# Designing a Minibinder Against an N-Acetyltransferase Domain

A site made of strands and neighbouring helices poses a mixed chemical problem: backbone groups need hydrogen-bond partners, nonpolar side chains need cover, and charges need water or an opposite charge. Here the target is an N-acetyltransferase domain-containing protein from Micrococcales, and the binder has 65 residues.

Target sequence: MIEREDQLIGDVMLRIEDGWAQAEVAEQGRGVQAELGWTLDPAHQGRGYATEALRAVIGACFTQLGLRRVHAGCFAANEPSWRVMERLGMRREEHSRKTGLHRSGEWMDGMNYGLLAEEWRG

Starting binder: MTITIRPHTMPLPDGDLPVEIMSFQFDDGRLHRVLILPPGASRRDQRRFYRAWRRNRRRFRRLLR

This is the structural model for those sequences.
Amino acid sequence: MIEREDQLIGDVMLRIEDGWAQAEVAEQGRGVQAELGWTLDPAHQGRGYATEALRAVIGACFTQLGLRRVHAGCFAANEPSWRVMERLGMRREEHSRKTGLHRSGEWMDGMNYGLLAEEWRG
Amino acid sequence: MTITIRPHTMPLPDGDLPVEIMSFQFDDGRLHRVLILPPGASRRDQRRFYRAWRRNRRRFRRLLR
Repeated sequence: MIEREDQLIGDVMLRIEDGWAQAEVAEQGRGVQAELGWTLDPAHQGRGYATEALRAVIGACFTQLGLRRVHAGCFAANEPSWRVMERLGMRREEHSRKTGLHRSGEWMDGMNYGLLAEEWRG
Repeated sequence: MTITIRPHTMPLPDGDLPVEIMSFQFDDGRLHRVLILPPGASRRDQRRFYRAWRRNRRRFRRLLR
């Protein structure tokens, strides 16, 4: 839950994940990264609130949870969402062709962005 | 800013789900709460849990205070 002036303006979720690891070192890859998900209520979009909240969350992922990597995805056509990820210093790692079925009935491209702990600036 | 992580139990129709809530208490009184899904949560569980979380925002705000 993202709150501002006692109003709920959106939600953030973390899914803790294992990294891809060879069998010999699988335990070292356990729980080392997270997928981020977020939404903003329409009335509060375009105000920088998502960027503000996600910066704090990413910081905690690296400093409190000790994660090595975070990532997030969206439709390629969702420019507001991937611009947030770019403002956070996340790197576009994948552009997938027509992998997402949009509510319009159209299959659309997806984007995935990543950030490593050593790349984070605060 | 203060960050805390505490275990909680999310009641679901097919059984309780253990989760963690990360709370960000800012000096100016803002509060963020982030849902941390248990390790190995499936995409189905993720969707089910996220829907329950969104539907019950006010109740969870009270329970997590």

All structures and binding outcomes are computed, not measured. Each step alters the parent, the best design so far. Initially, the binder's third strand pairs with the target strand spanning Val12 to Leu14, its first two strands rest against a target helix, and its own helix supplies salt bridges.

## Step 1: L35Y

Binder Leu35 forms backbone hydrogen bonds with target Val12 and Leu14 and touches Met13. L35Y is likely a wash. The binder shifts, and of these contacts tyrosine keeps only the Leu14 bond. New contacts elsewhere may compensate. The parent stays.

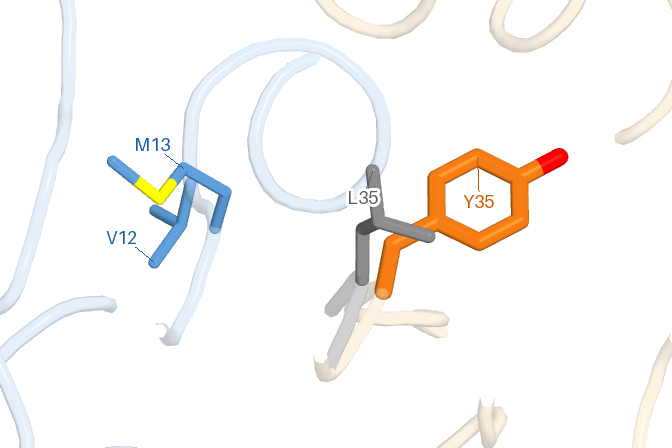
L35Y beside target Val12 and Met13, with the old side chain gray, the new one orange and target residues blue. Each close-up shows one of several predicted models, with close polar atoms joined by dashes; the description keeps to bonds found in a majority of the models.

## Step 2: L35V and I36F

Leu35 changes again, together with binder Ile36, which lies against target Leu14, Ile16 and Leu65. Relative to the parent, the pair leaves the predicted association unaltered and is not kept. Val35 loses its backbone bonds, but Phe36 retains all three partners, suggesting that this nonpolar patch accepts a ring.

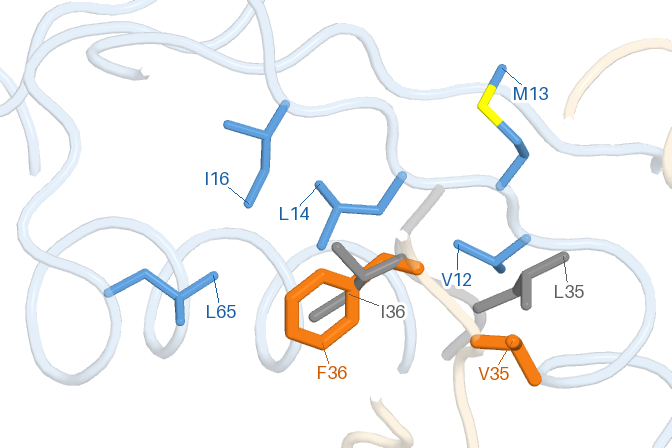
L35V and I36F with target Val12, Met13, Leu14, Ile16 and Leu65.

## Step 3: F24Y and Y50F

Binder Phe24, on the second strand, covers target Ala56, Val57 and Ala60. On the binder's helix, Tyr50 touches target Asp11 and Met13 and hydrogen-bonds to Thr39. The changes appear to impair predicted binding and are dropped. No reliable pose emerges. Adding a hydroxyl on a nonpolar surface could be costly, as could removing a bonded one.

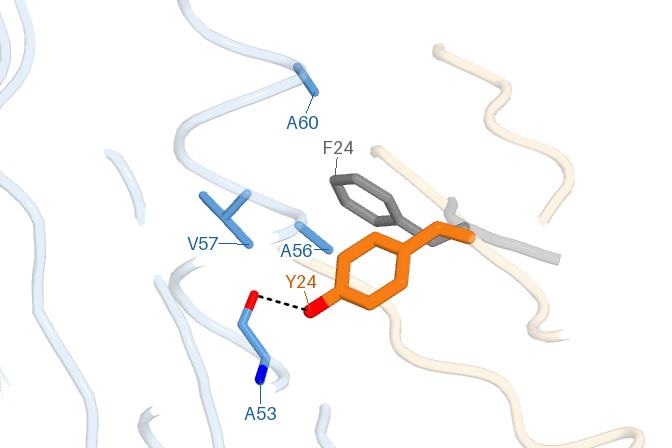
F24Y with target Ala53, Ala56, Val57 and Ala60.

## Step 4: V34I

Binder Val34, on the third strand, contacts target Val12, Met13 and Leu14. With V34I, the design is predicted to bind about as tightly as the parent, which stays. Isoleucine trades Met13 for target Val57 as the binder shifts, so there seems to be room for an extra carbon but little reward.

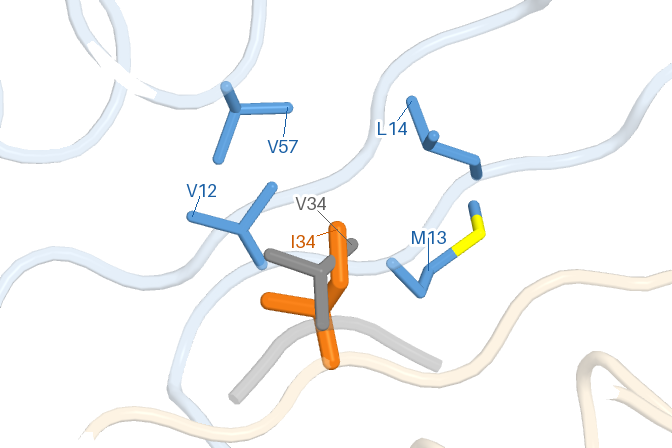
V34I with target Val12, Met13, Leu14 and Val57.

## Step 5: F24L and F49A

Binder Phe24 sits on the target helix, while Phe49, in the binder's helix, makes no consistent target contact. The pair is likely an improvement and becomes the parent. Leu24 keeps target Ala56 and Val57, and Ala49 stays out of contact. In the adjusted pose, binder Met22 reaches target Val57 and binder Phe26 reaches Glu52. A smaller residue at 24 may let the sheet settle, though an indirect effect of F49A remains possible.

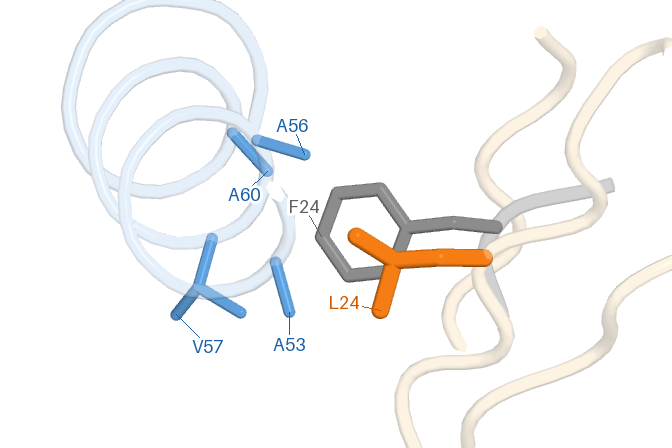
F24L with target Ala53, Ala56, Val57 and Ala60.

## Step 6: I36P

Binder Ile36 now touches target Leu14 and Ile16. Relative to the parent, I36P greatly weakens the predicted association and is discarded. The complex has no dependable pose. Proline lacks an amide hydrogen and restricts the backbone, so it probably disrupts the pairing strand.

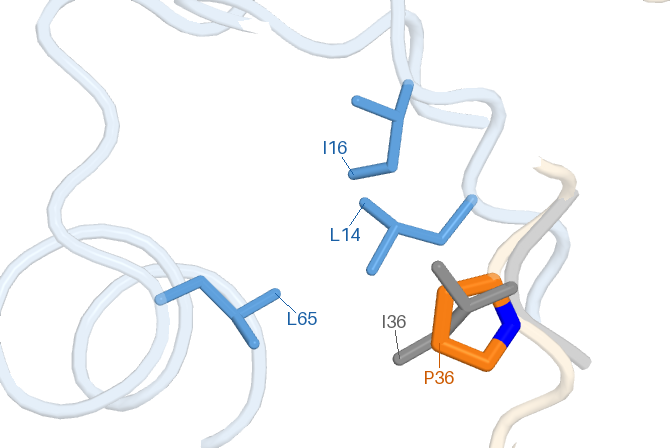
I36P with target Leu14, Ile16 and Leu65.

## Step 7: L24W and R30F

Binder Leu24 contacts target Ala56 and Val57, and Arg30, on the third strand, forms a salt bridge with target Glu52. The changes appear to impair modelled binding, so the parent stands. Trp24 adds target Ala53, and Phe30 meets Arg4 and Ile9, but the bridge disappears, as does binder Leu35's bond to target Val12. The two rings may disturb the strand pairing.

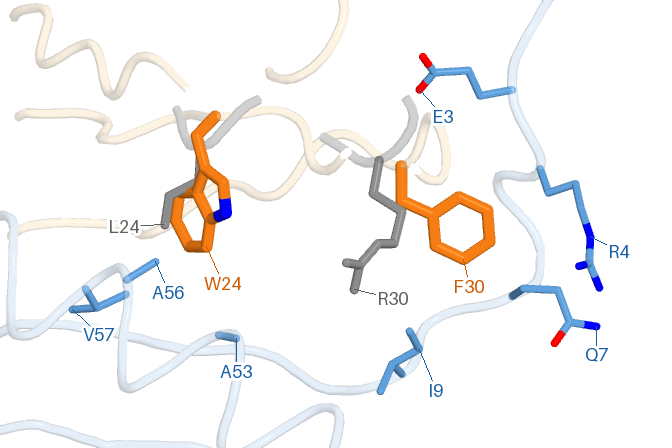
L24W and R30F with target Glu3, Arg4, Gln7, Ile9, Ala53, Ala56 and Val57.

## Step 8: H32N

Binder His32, on the third strand, touches target Ile9. The H32N design is predicted to bind far more loosely than the parent and is set aside. It docks differently, with Asn32 bonding through its backbone to target Leu14. A small polar amide probably offers too little nonpolar surface to hold the original position.

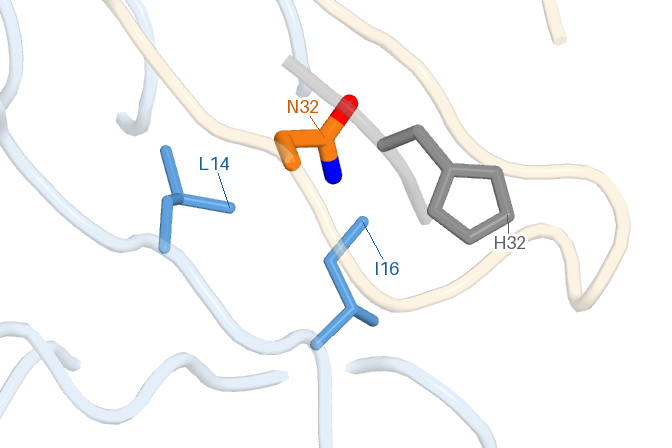
H32N with target Leu14 and Ile16, the old binder laid onto the new pose.

## Step 9: H32V

The same histidine, beside target Ile9, becomes valine. H32V is likely an improvement and is carried forward. Val32 contacts both Ile9 and target Ala53, while binder Leu31 gains a backbone bond to target Gln7. Valine is nonpolar and favors strands, which plausibly explains the contrast with asparagine.

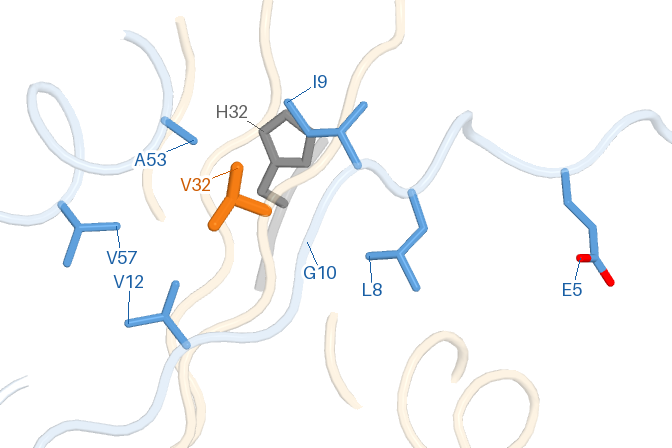
H32V with target Glu5, Leu8, Ile9, Gly10, Val12, Ala53 and Val57.

## Step 10: R30E and Y50K

Binder Arg30 touches target Ile9 and Tyr49 and bridges to Glu52. Binder Tyr50 contacts target Met13 and bonds to the backbone of Asp11 and Thr39. Relative to the parent, the pair does not alter the predicted association and is not adopted. Glu30 only grazes target Arg4, and Lys50 keeps just Met13. Neither the bridge nor the tyrosine's bonds seem indispensable, perhaps because third-strand packing increases.

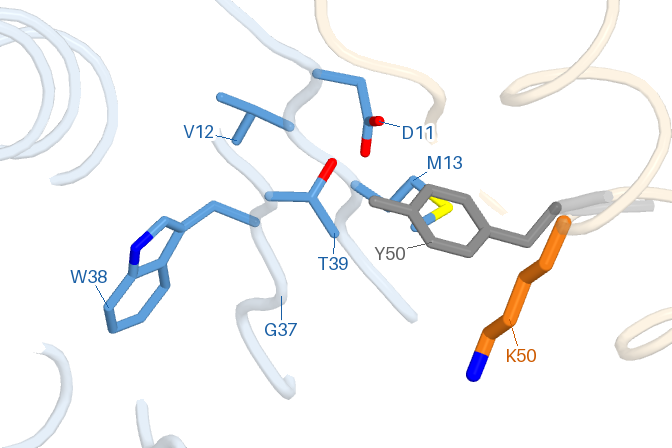
Y50K with target Asp11, Val12, Met13, Gly37, Trp38 and Thr39.

## Step 11: R30S and P39A

Binder Arg30 still contacts target Ile9, Tyr49 and Glu52, and the binder's loop residue Pro39 touches target Ile16. The changes appear to improve predicted binding, giving a new parent. Ser30 merely brushes target Glu3 and Arg4, and Ala39 retains Ile16. Binder Leu31 switches its backbone bond from target Gln7 to Glu3, and binder Val32 meets Ile2. Either less bulk at 30 or a freer loop could help the strand seat.

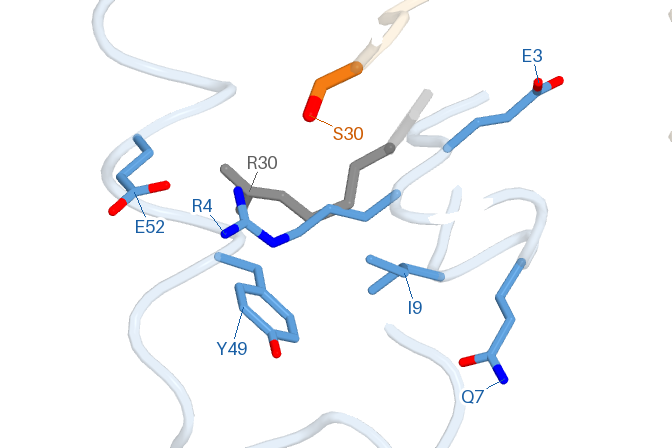
R30S with target Glu3, Arg4, Gln7, Ile9, Tyr49 and Glu52.

## Step 12: I3K

Binder Ile3, on the first strand, rests on target Ala60 and Gln64. The I3K design is expected to be a far looser binder than the parent, which is retained. Lys3 scarcely reaches target Ala56, and the shifted binder loses the bond between its Leu31 and target Glu3. A charge is probably ill suited to this uncharged patch.

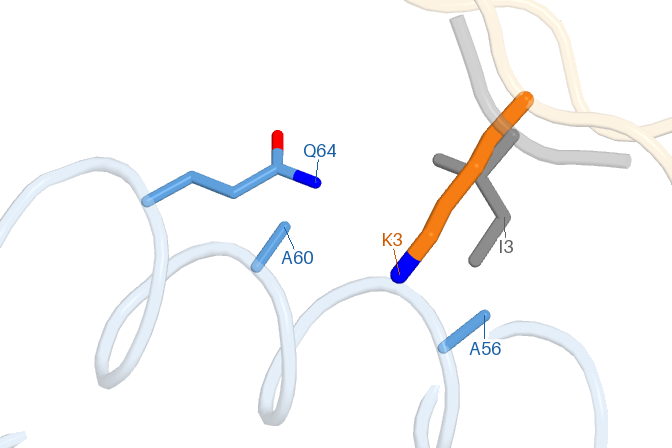
I3K with target Ala56, Ala60 and Gln64, the old binder laid onto the new pose.

## Step 13: V34A and Y50V

Binder Val34 contacts target Val12, Met13, Leu14 and Val57, while binder Tyr50 covers Asp11 and Met13. The pair is likely a setback and is dropped. Ala34 keeps only Val12 and Leu14, and Val50 hardly reaches Met13. Both truncations remove packing, so either could be responsible.

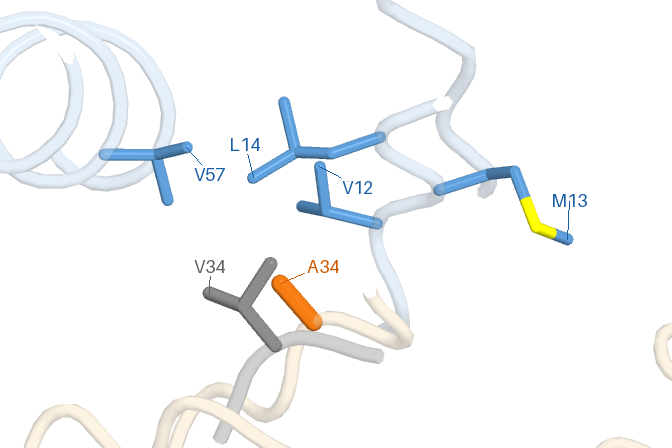
V34A with target Val12, Met13, Leu14 and Val57.

## Step 14: V34Q

Binder Val34, amid the same four nonpolar target residues, now changes alone. Relative to the parent, V34Q sharply weakens the predicted association and is not kept. No trustworthy pose results. Since isoleucine was tolerated earlier, burying a polar amide is a likelier problem than size alone.

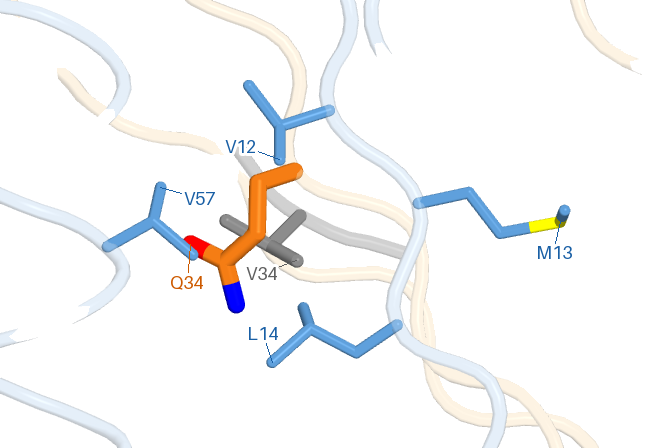
V34Q with target Val12, Met13, Leu14 and Val57.

## Step 15: L35Y and R43W

Binder Leu35 bonds to the backbone of target Val12 and Leu14, and Arg43, on the binder's helix, lies near the like-charged target Arg15. The changes appear to impair predicted binding severely and are discarded. Tyr35 keeps both bonds, Trp43 finds no stable partner, and the binder shifts, losing its bond to the backbone of target Glu3. L35Y was neutral in an earlier parent, which casts suspicion on R43W, but the contacts leave the size of the loss unexplained.

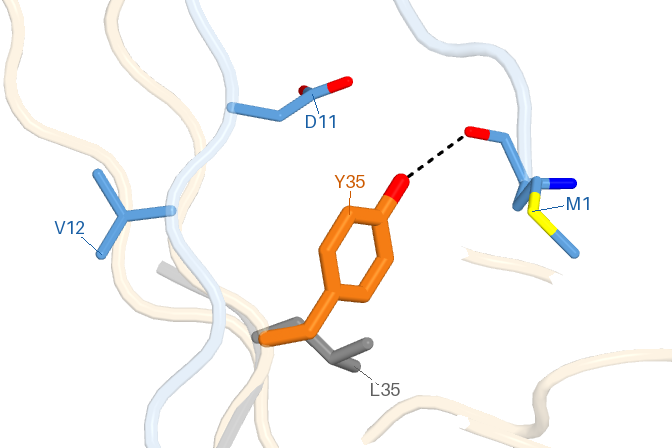
L35Y with target Met1, Asp11 and Val12.

## Step 16: F26Y and L31V

Binder Phe26, on the second strand, touches target Ala56, and binder Leu31 lies against target Glu3 and bonds to its backbone. The resulting design is predicted to bind more loosely than the parent, which stays. Tyr26 only skims target Glu52 and Ala56, and Val31 loses steady contact. Either loss could loosen this end of the sheet.

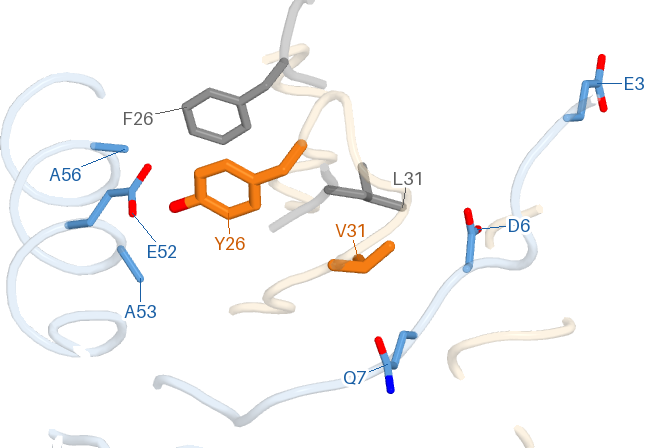
F26Y and L31V with target Glu3, Asp6, Gln7, Glu52, Ala53 and Ala56.

## What the target wants

The best design, from step 11, carries F24L, R30S, H32V, P39A and F49A. Its modelled interface is confident, and it is predicted to bind far better than the start.

Final binder: MTITIRPHTMPLPDGDLPVEIMSLQFDDGSLVRVLILPAGASRRDQRRAYRAWRRNRRRFRRLLR

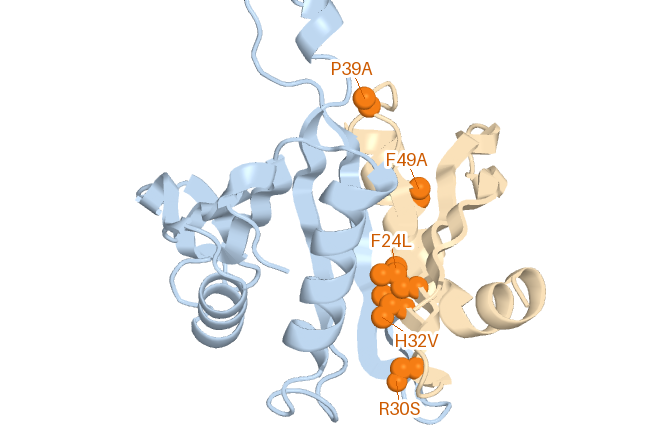
The final complex, with the target pale blue, the binder pale orange and side chains that differ from the start as orange spheres.

The predictions favor an intact third strand, with binder positions 31, 33, 35 and 37 bonding to the target backbone. Between them belong nonpolar side chains: valine at 32, valine or isoleucine at 34, and isoleucine or possibly phenylalanine at 36. Binder Ile3, Met22, Leu24 and Phe26 cover the target helix, and position 30 can be small, with no salt bridge.

On its helix, the best design retains Tyr50 against target Met13, and Arg54, Arg57 and Arg61 against target Asp11, Asp41 and Glu3, although those three arginines are never varied.

The clearest things to avoid are proline at binder position 36, polar amides at 32 or 34, and lysine at 3. Larger rings at 24, trimming 34 and 50, tyrosine at 26, valine at 31 and tryptophan at 43 are also disfavored, though only on the evidence of paired changes.